# Side-chain swaps in a nanobody against an RxLR effector

The target is an RxLR effector protein from Phytophthora.

Target sequence: MQPAFRRNVNTQDIRATPPNPSTHQASTAVLSKRPKDLFELWHEYQIGCGDLKAAKDFTAIERGANKFACSRRKVFWDVVASLVRSGFTSDAAIDKVYSVYGRQLSVSSILVALRADRKNGGHPRLRV

Starting nanobody, numbered sequentially along the chain: QVQLVESGGGLVQPGGSLRLSCAASGISIRYSIMGWYRQAPGKQRELVARSGFGGYTKYADSVKGRFTISRDNDKSTVYLQMNSLKPEDTAVYYCNIRYLSSSGLSVKTSWGQGTQVTVSS

Structure prediction before any mutation:
């Protein structure tokens, strides 16, 4: 069944509607606590999570307010983006990260491992 | 192709309850943002409730405490439990999904066709 509306509704109609910077934007420009897996981490970056703003859309002020969490997650965001630029879907890129570090590790542990490997140019199996 | 089908609308007296369902096909909803919007005649469409993964939700102030959004990832379905209905809740209710393209770099949106809710004595 097709939506009743034509494709005139773009992705910005709902997200771009806050007309006032003093509204909910500061309260929703935080990163989720304890994402359960790497897929949640990537989806939150790209589309947000419920009322939480997509991290890719954070302003410089909002990134500064979240700088430690943003810094820790950026290593993962960059690896996925790099693999996608090289031809992976994001799901396949994330599966590849899991194949390198193991699905039993927490998100936090995988982020630590990614940062350690970044110091040596990234893990060889994740390089493009 | 992602498609959304709403159901559960109808006529109900003030103070009554309804449960709306929105079934998604063509995608897993596990990592999507799904929501309910409504549009009364002559008015702009407005957000009613939104559900993200991880239990993150948002409600319009006018429905807080009366409406509850929930999801069942195994059935690819989002629900809106509407209690203590008022005549002001009369509208067409639309389901919406925001999700990632297959590449994972583009945000996509799809809408259902809507289901009528009428609250009238």
């Amino acid at each position: 069944m097709q939506p009743a509306f034509r494709r005139n509704v773009n992705t910005q109609d709902i997200r771009a509607t806050p007309p006032n910077p003093s509204t909910h934007q500061a309260s929703t420009a935080v990163l989720s606590k304890r994402p359960k897996d790497l897929f949640e981490l990537w989806h939150e970056y790209q589309i947000g999570c419920g009322d939480l703003k997509a991290a890719k859309d954070f302003t410089a002020i909002e990134r500064g307010a979240n700088k430690f969490a943003c810094s820790r997650r950026k290593v993962f965001w960059d690896v996925v983006a790099s693999l996608v630029r090289s031809g992976f879907t994001s799901d396949a890129a994330i599966d590849k990260v899991y194949s390198v570090y193991g699905r039993q590790l927490s998100v936090s542990s995988i982020l630590v491992a990614l940062r350690a490997d970044r110091k040596n140019g990234g893990h060889p199996r994740l390089r493009v | 192709q992602v498609q959304l089908v709403e159901s559960g609308g109808g006529l109900v007296q003030p103070g009554g309850s309804l449960r709306l369902s929105c079934a998604a096909s063509g995608i897993s909803i596990r990592y999507s943002i799904m929501g309910w919007y409504r549009q009364a005649p002559g008015k702009q469409r407005e957000l009613v409730a939104r559900s993200g993964f991880g239990g993150y939700t948002k409600y319009a102030d006018s429905v807080k405490g009366r409406f509850t959004i929930s999801r069942d990832n195994d059935k690819s379905t989002v629900y809106l439990q509407m209690n203590s209905l008022k005549p002001e809740d009369t509208a067409v209710y639309y389901c919406n999904i925001r999700y990632l393209s297959s590449s994972g770099l583009s945000v996509k949106t799809s809408w259902g066709q809507g289901t009528q809710v009428t609250v009238s004595s």

All structures and binding effects here are inferred by computation, not observed in experiments.

## CDR2 and CDR3 contacts

The binder's Lys58 rests against target Asp51. Would K58F likely compromise the binder's hold?

Unlikely; the hold is predicted to tighten. Phe58 keeps the Asp51 contact and adds target Ala26 as the binder shifts, suggesting that a broad ring suits this spot better than a flexible, charged chain. This mutant becomes the reference, the best design so far, on which new swaps are made.

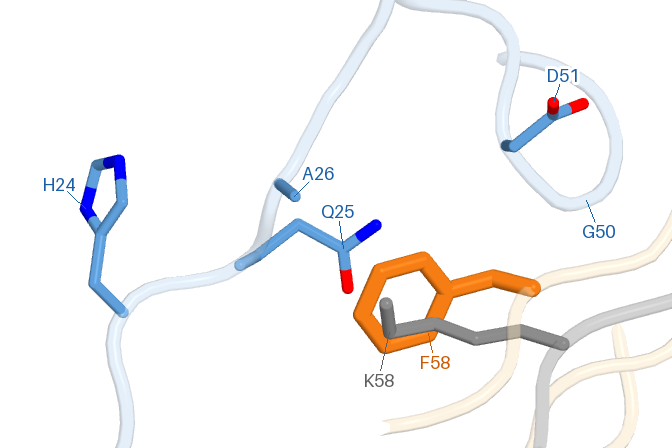
K58F near target Ala26 and Asp51, with the old side chain gray, the new one orange and target residues blue. Each close-up shows one of several predicted models, with close polar atoms joined by dashes; the text follows the consensus of the predictions, so the two can differ.

The binder's Arg50 lies against target Gly50, and its Tyr99 grazes target Ile47. Where does a mutant with R50Y and Y99L stand?

Far behind the reference in predicted binding. No reliable bound arrangement emerges. A rigid ring may fit poorly where the slender arginine lies, but either swap could be responsible.

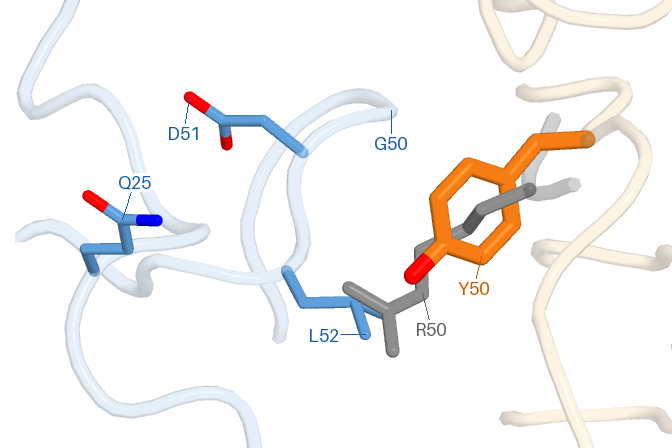
R50Y beside target Gly50, Asp51 and Leu52.

The binder's Leu105 touches target Trp42 and Val84. What happens to binding with L105N?

Binding is expected to stay level, so the reference stands. The binder moves, and Asn105 retains only Val84. The leucine's hydrophobic contact with Trp42 appears dispensable.

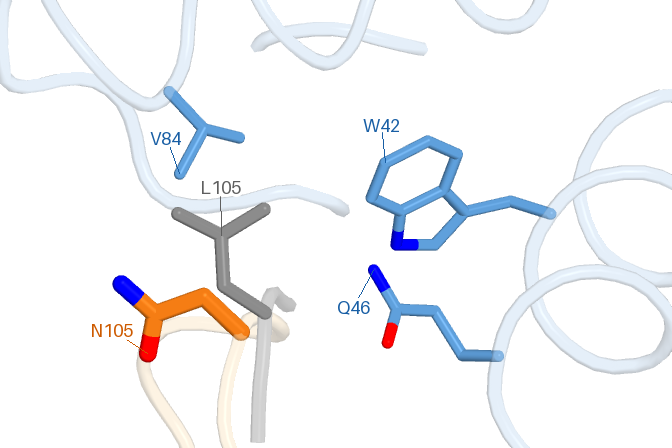
L105N with target Trp42, Gln46 and Val84.

The binder's Gly54 brushes target Glu40, while its Tyr56 meets target Ser32, Cys49 and Leu52 and hydrogen-bonds to the Lys33 backbone. What is the expected outcome of G54R with Y56H?

Likely comparable to the reference, and neither swap is kept. Arg54 contacts Glu40 and bonds to the backbone of target Lys33 and Arg34. His56 keeps Cys49 and Leu52, gives up Ser32 and Lys33, and hydrogen-bonds to target Asp51. The binder shifts, and its Phe53 leaves target His43. Gains and losses may cancel.

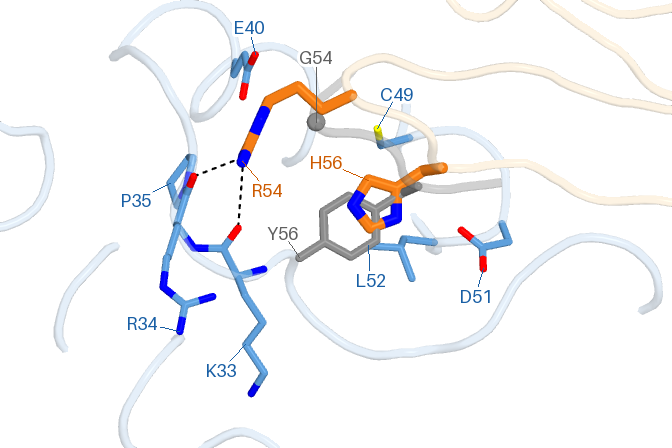
G54R and Y56H among target Lys33, Arg34, Glu40 and Asp51.

## CDR1 and CDR2 contacts

The binder's Tyr31 hydrogen-bonds to target Asp37 and nestles against it, Phe39, Glu40 and His43. True or false: the Y31S mutant would outperform the reference?

False; it is predicted to underperform badly, with no dependable placement on the target. Serine retains a hydroxyl but probably cannot match the ring's reach or surface.

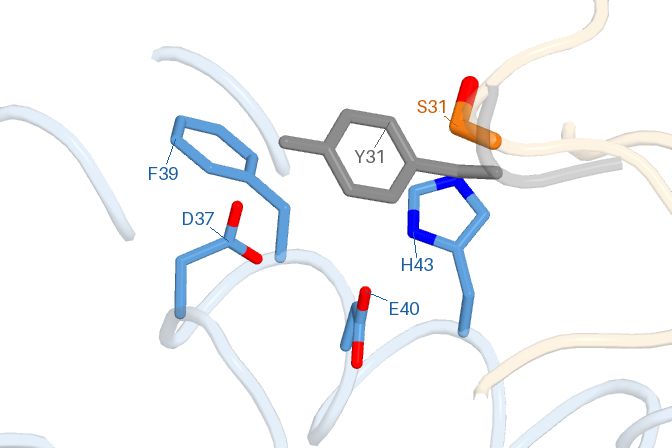
Y31S with target Asp37, Phe39, Glu40 and His43.

The binder's Arg50 contacts target Gly50, and its Gly52 skims target Cys49 and Gly50. Is R50Y with G52P likely to harm binding?

Yes, severe harm is predicted, and the complex becomes uncertain. R50Y has now featured in two large setbacks, though proline could also distort CDR2 by restricting its backbone.

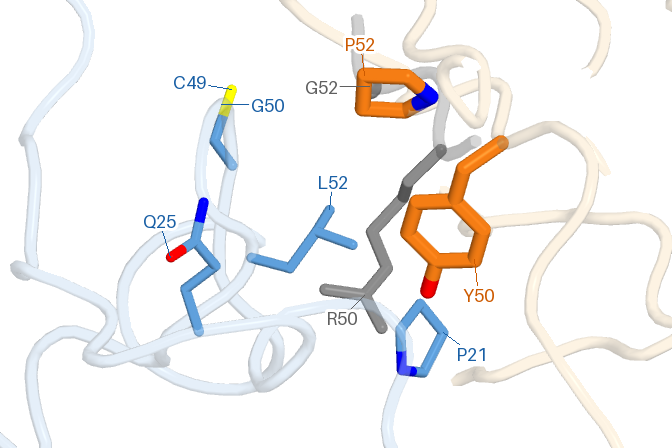
R50Y and G52P near target Cys49, Gly50 and Leu52.

The binder's Gly54 and Arg98 make only glancing contact with target Glu40 and Ile47, respectively. Would G54M with R98N likely loosen the hold?

Unlikely; the modelled hold tightens, and both swaps enter the reference. Met54 reaches target Ser32, Pro35, Glu40, Glu44 and Cys49, and the binder resettles with its Phe53 against Ile47. Asn98 remains marginal. A flexible, nonpolar chain filling vacant space is a plausible explanation, although G54M is not tested alone.

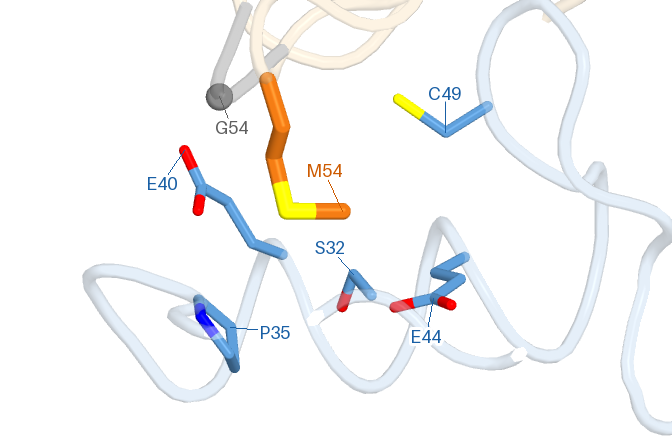
G54M amid target Ser32, Pro35, Glu40, Glu44 and Cys49.

## Around target Val84 and Ile47

The binder's Leu105 still touches target Trp42 and Val84, while its Thr109 has no lasting partner. Where does L105N with T109V place the mutant?

Level with the reference in the prediction, so neither swap is adopted. Asn105 again keeps only Val84, and Val109 finds no steady contact. Position 105 seems tolerant of a polar residue.

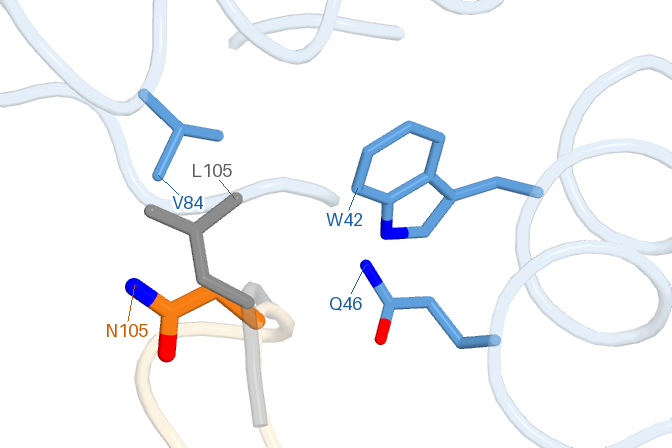
L105N beside target Trp42 and Val84.

The binder's Ile33 lies along target Ile47, Gly48 and Cys49, and its Leu105 against Trp42 and Val84. What happens when it carries I33V and L105D?

Predicted binding improves, and this mutant becomes the reference. Val33 keeps only Ile47, and Asp105 only Val84. Binder Val107 gains target Gln46, while binder Phe53 loses Ile47. These contacts do not readily explain the gain or single out either swap.

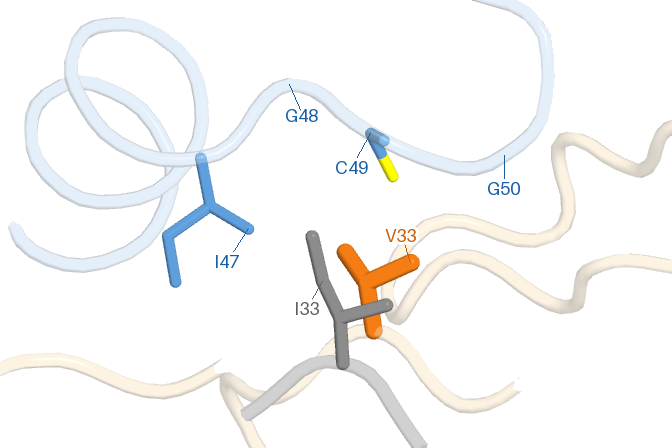
I33V beside target Ile47, Gly48 and Cys49.

## Target Gly50 and the helix before it

The binder's Gly52 skims target Cys49 and Gly50, and its Leu100 sits on target His43, Gln46 and Ile47. What outcome is expected from G52V with L100I?

Binding is likely much impaired, and no convincing complex forms in the model. Both new side chains branch close to the backbone, which could crowd either site.

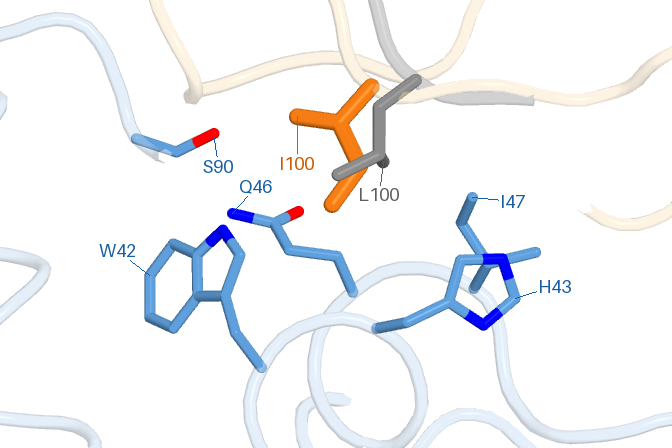
L100I near target His43, Gln46 and Ile47.

The binder's Arg50 now hydrogen-bonds to the backbone of target Ala26 and Gly50, and its Gly104 backbone bonds to target Trp42. True or false: R50K with G104D would beat the reference?

False; it is predicted to underperform. Lys50 still touches Gly50 but makes neither bond, and Asp104 has no steady contact. As the binder shifts, its Arg30 loses a salt bridge to target Asp37, its Ser103 loses a backbone bond to target Ser90, and its Asp105 trades Val84 for a bond to Ser90. Arginine's forked hydrogen-bonding group, glycine's flexibility or both may be missed.

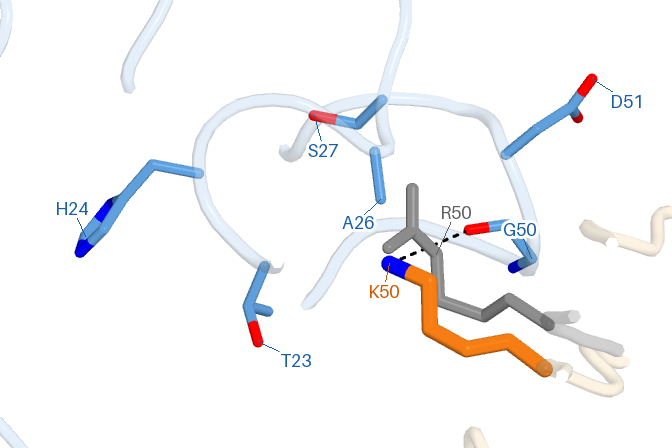
R50K near target Ala26, Gly50 and Asp51.

The binder's Phe53 covers target Glu40, His43, Glu44 and Cys49, and its Leu100 meets His43, Gln46 and Ile47. Is F53L with L100Y likely to be harmful?

Yes, very harmful by prediction, leaving the binder's position unresolved. Shrinking one side chain and enlarging the other may spoil the fit along the target helix, though their effects cannot be separated.

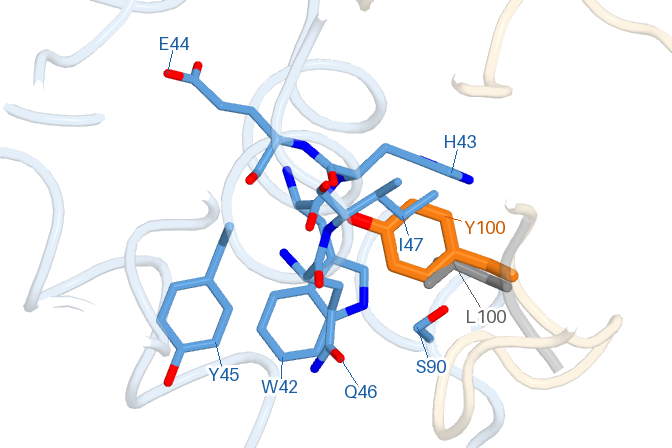
L100Y with target His43, Gln46 and Ile47.

The binder's Gly52 has only faint contact with target Cys49 and Gly50. Would G52R alone likely compromise the hold?

Yes, the computed hold weakens greatly, with no trustworthy bound arrangement. This swap isolates position 52, which probably lacks room for a large side chain or needs a backbone shape that favors glycine.

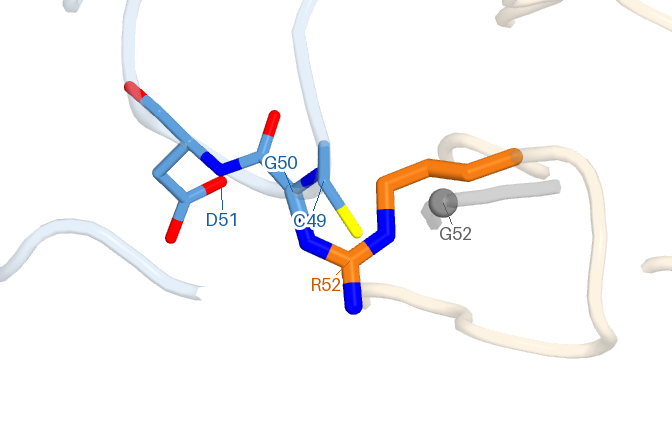
G52R beside target Cys49, Gly50 and Asp51.

The binder's Tyr56 meets target Ser32, Cys49, Leu52 and the Lys33 backbone, while its Val107 touches target Gln46 and Ile47. Where does Y56N with V107M stand?

Far behind the reference in predicted binding, with no clear placement. Losing the ring may matter, since the mutant with aromatic His56 holds level, but the longer Met107 could also be at fault.

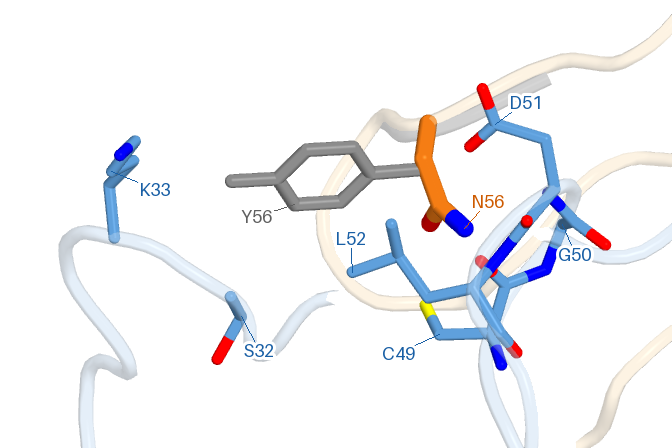
Y56N with target Ser32, Lys33, Cys49 and Leu52.

## Contacts across the three CDRs

The binder's Tyr31 bonds to target Asp37 and lies against Phe39, Glu40 and His43. What happens to binding with Y31R?

It is predicted to deteriorate. Arg31 forms a salt bridge with Asp37 and keeps Phe39 and His43, but loses Glu40. The binder shifts, and its Arg30 loses salt bridges to both acids. Matching the charge apparently does not replace the ring's fit.

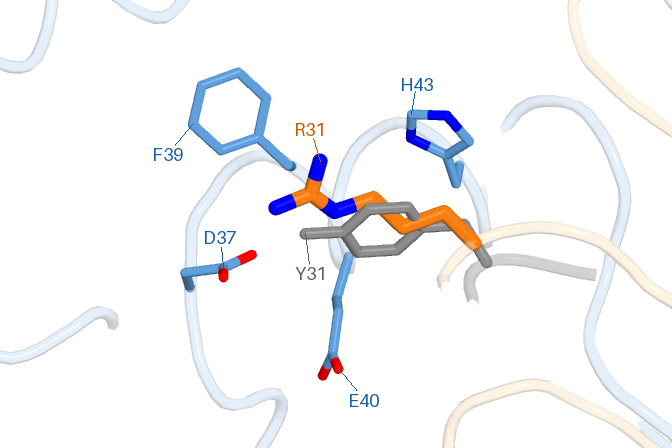
Y31R among target Asp37, Phe39, Glu40 and His43.

The binder's Ser51 grazes target Gly50, and its Gly52 grazes target Cys49 and Gly50. What is expected of S51N with G52F?

Binding is likely far poorer than the reference's, and the complex is ill-defined. S51N may contribute, but the result fits the idea that position 52 needs glycine.

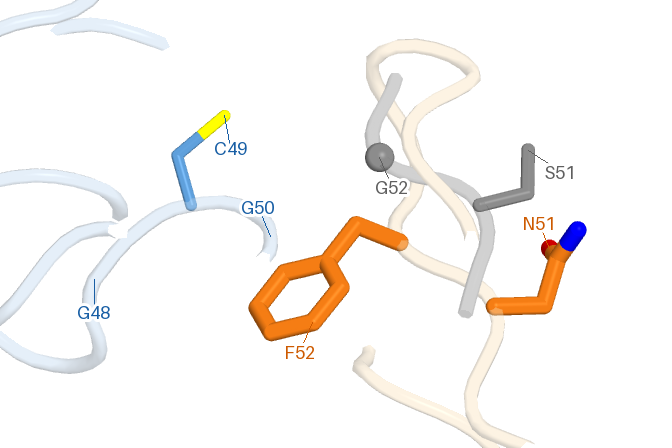
S51N and G52F beside target Gly48, Cys49 and Gly50.

The binder's Arg30 forms salt bridges with target Asp37 and Glu40, and its Ser102 brushes target Thr89. True or false: R30T with S102R would outperform the reference?

False; the two are predicted to tie, and the reference stays. Thr30 has no steady contact, and Arg102 only brushes Thr89. The salt bridges may add little, as is common where water competes for the charges.

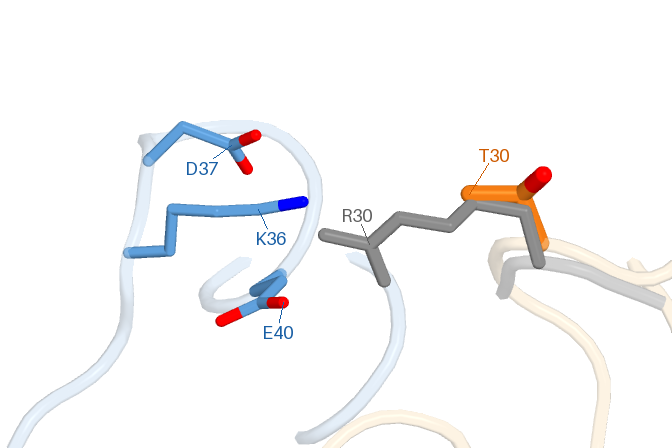
R30T near target Lys36, Asp37 and Glu40.

The binder's Leu100 rests on target His43, Gln46 and Ile47, and its Ser106 just reaches Gln46. Is L100F with S106N likely to hurt binding?

Yes, the predicted loss is large, and no reliable complex emerges. Leucine's shape may matter more than hydrophobic bulk, although every swap at position 100 comes with a second change.

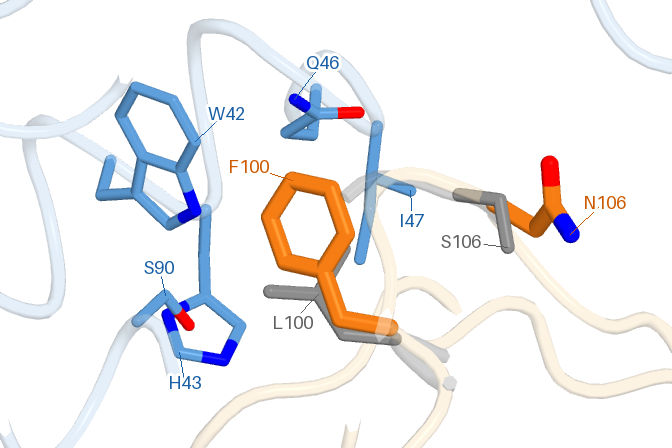
L100F and S106N with target His43, Gln46 and Ile47.

## The whole interface

The best design carries I33V, G54M, K58F, R98N and L105D. It is predicted to bind far better than the starting nanobody, with a confidently modelled interface.

Its sequence: QVQLVESGGGLVQPGGSLRLSCAASGISIRYSVMGWYRQAPGKQRELVARSGFMGYTFYADSVKGRFTISRDNDKSTVYLQMNSLKPEDTAVYYCNINYLSSSGDSVKTSWGQGTQVTVSS

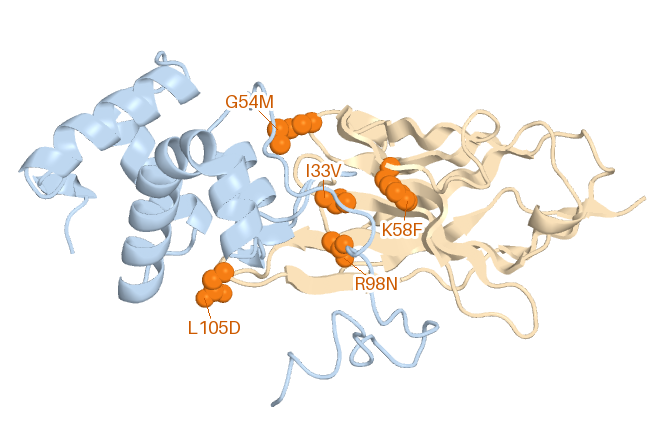
The whole complex, with the target pale blue, the binder pale orange and side chains that differ from the start as orange spheres.

What does this target want from a binder? The predictions favor well-fitted aromatic and nonpolar side chains across its Asp37 to Leu52 stretch. On the binder, single swaps support tyrosine at 31, phenylalanine at 58 and glycine at 52. Paired swaps suggest, less firmly, methionine at 54, rings at 53 and 56, leucine at 100, compact valines at 33 and 107, and the hydrogen bonds of Arg50 and Gly104. Position 105 accepts polar residues, and the salt bridges of Arg30 appear optional.

The predictions argue against adding a side chain at 52, trading the ring at 31 for a small or positively charged residue, and probably against placing rings at 50 or 100. A glycine with little target contact does not always mark free space: position 54 accommodates long side chains, while nearby position 52 appears not to.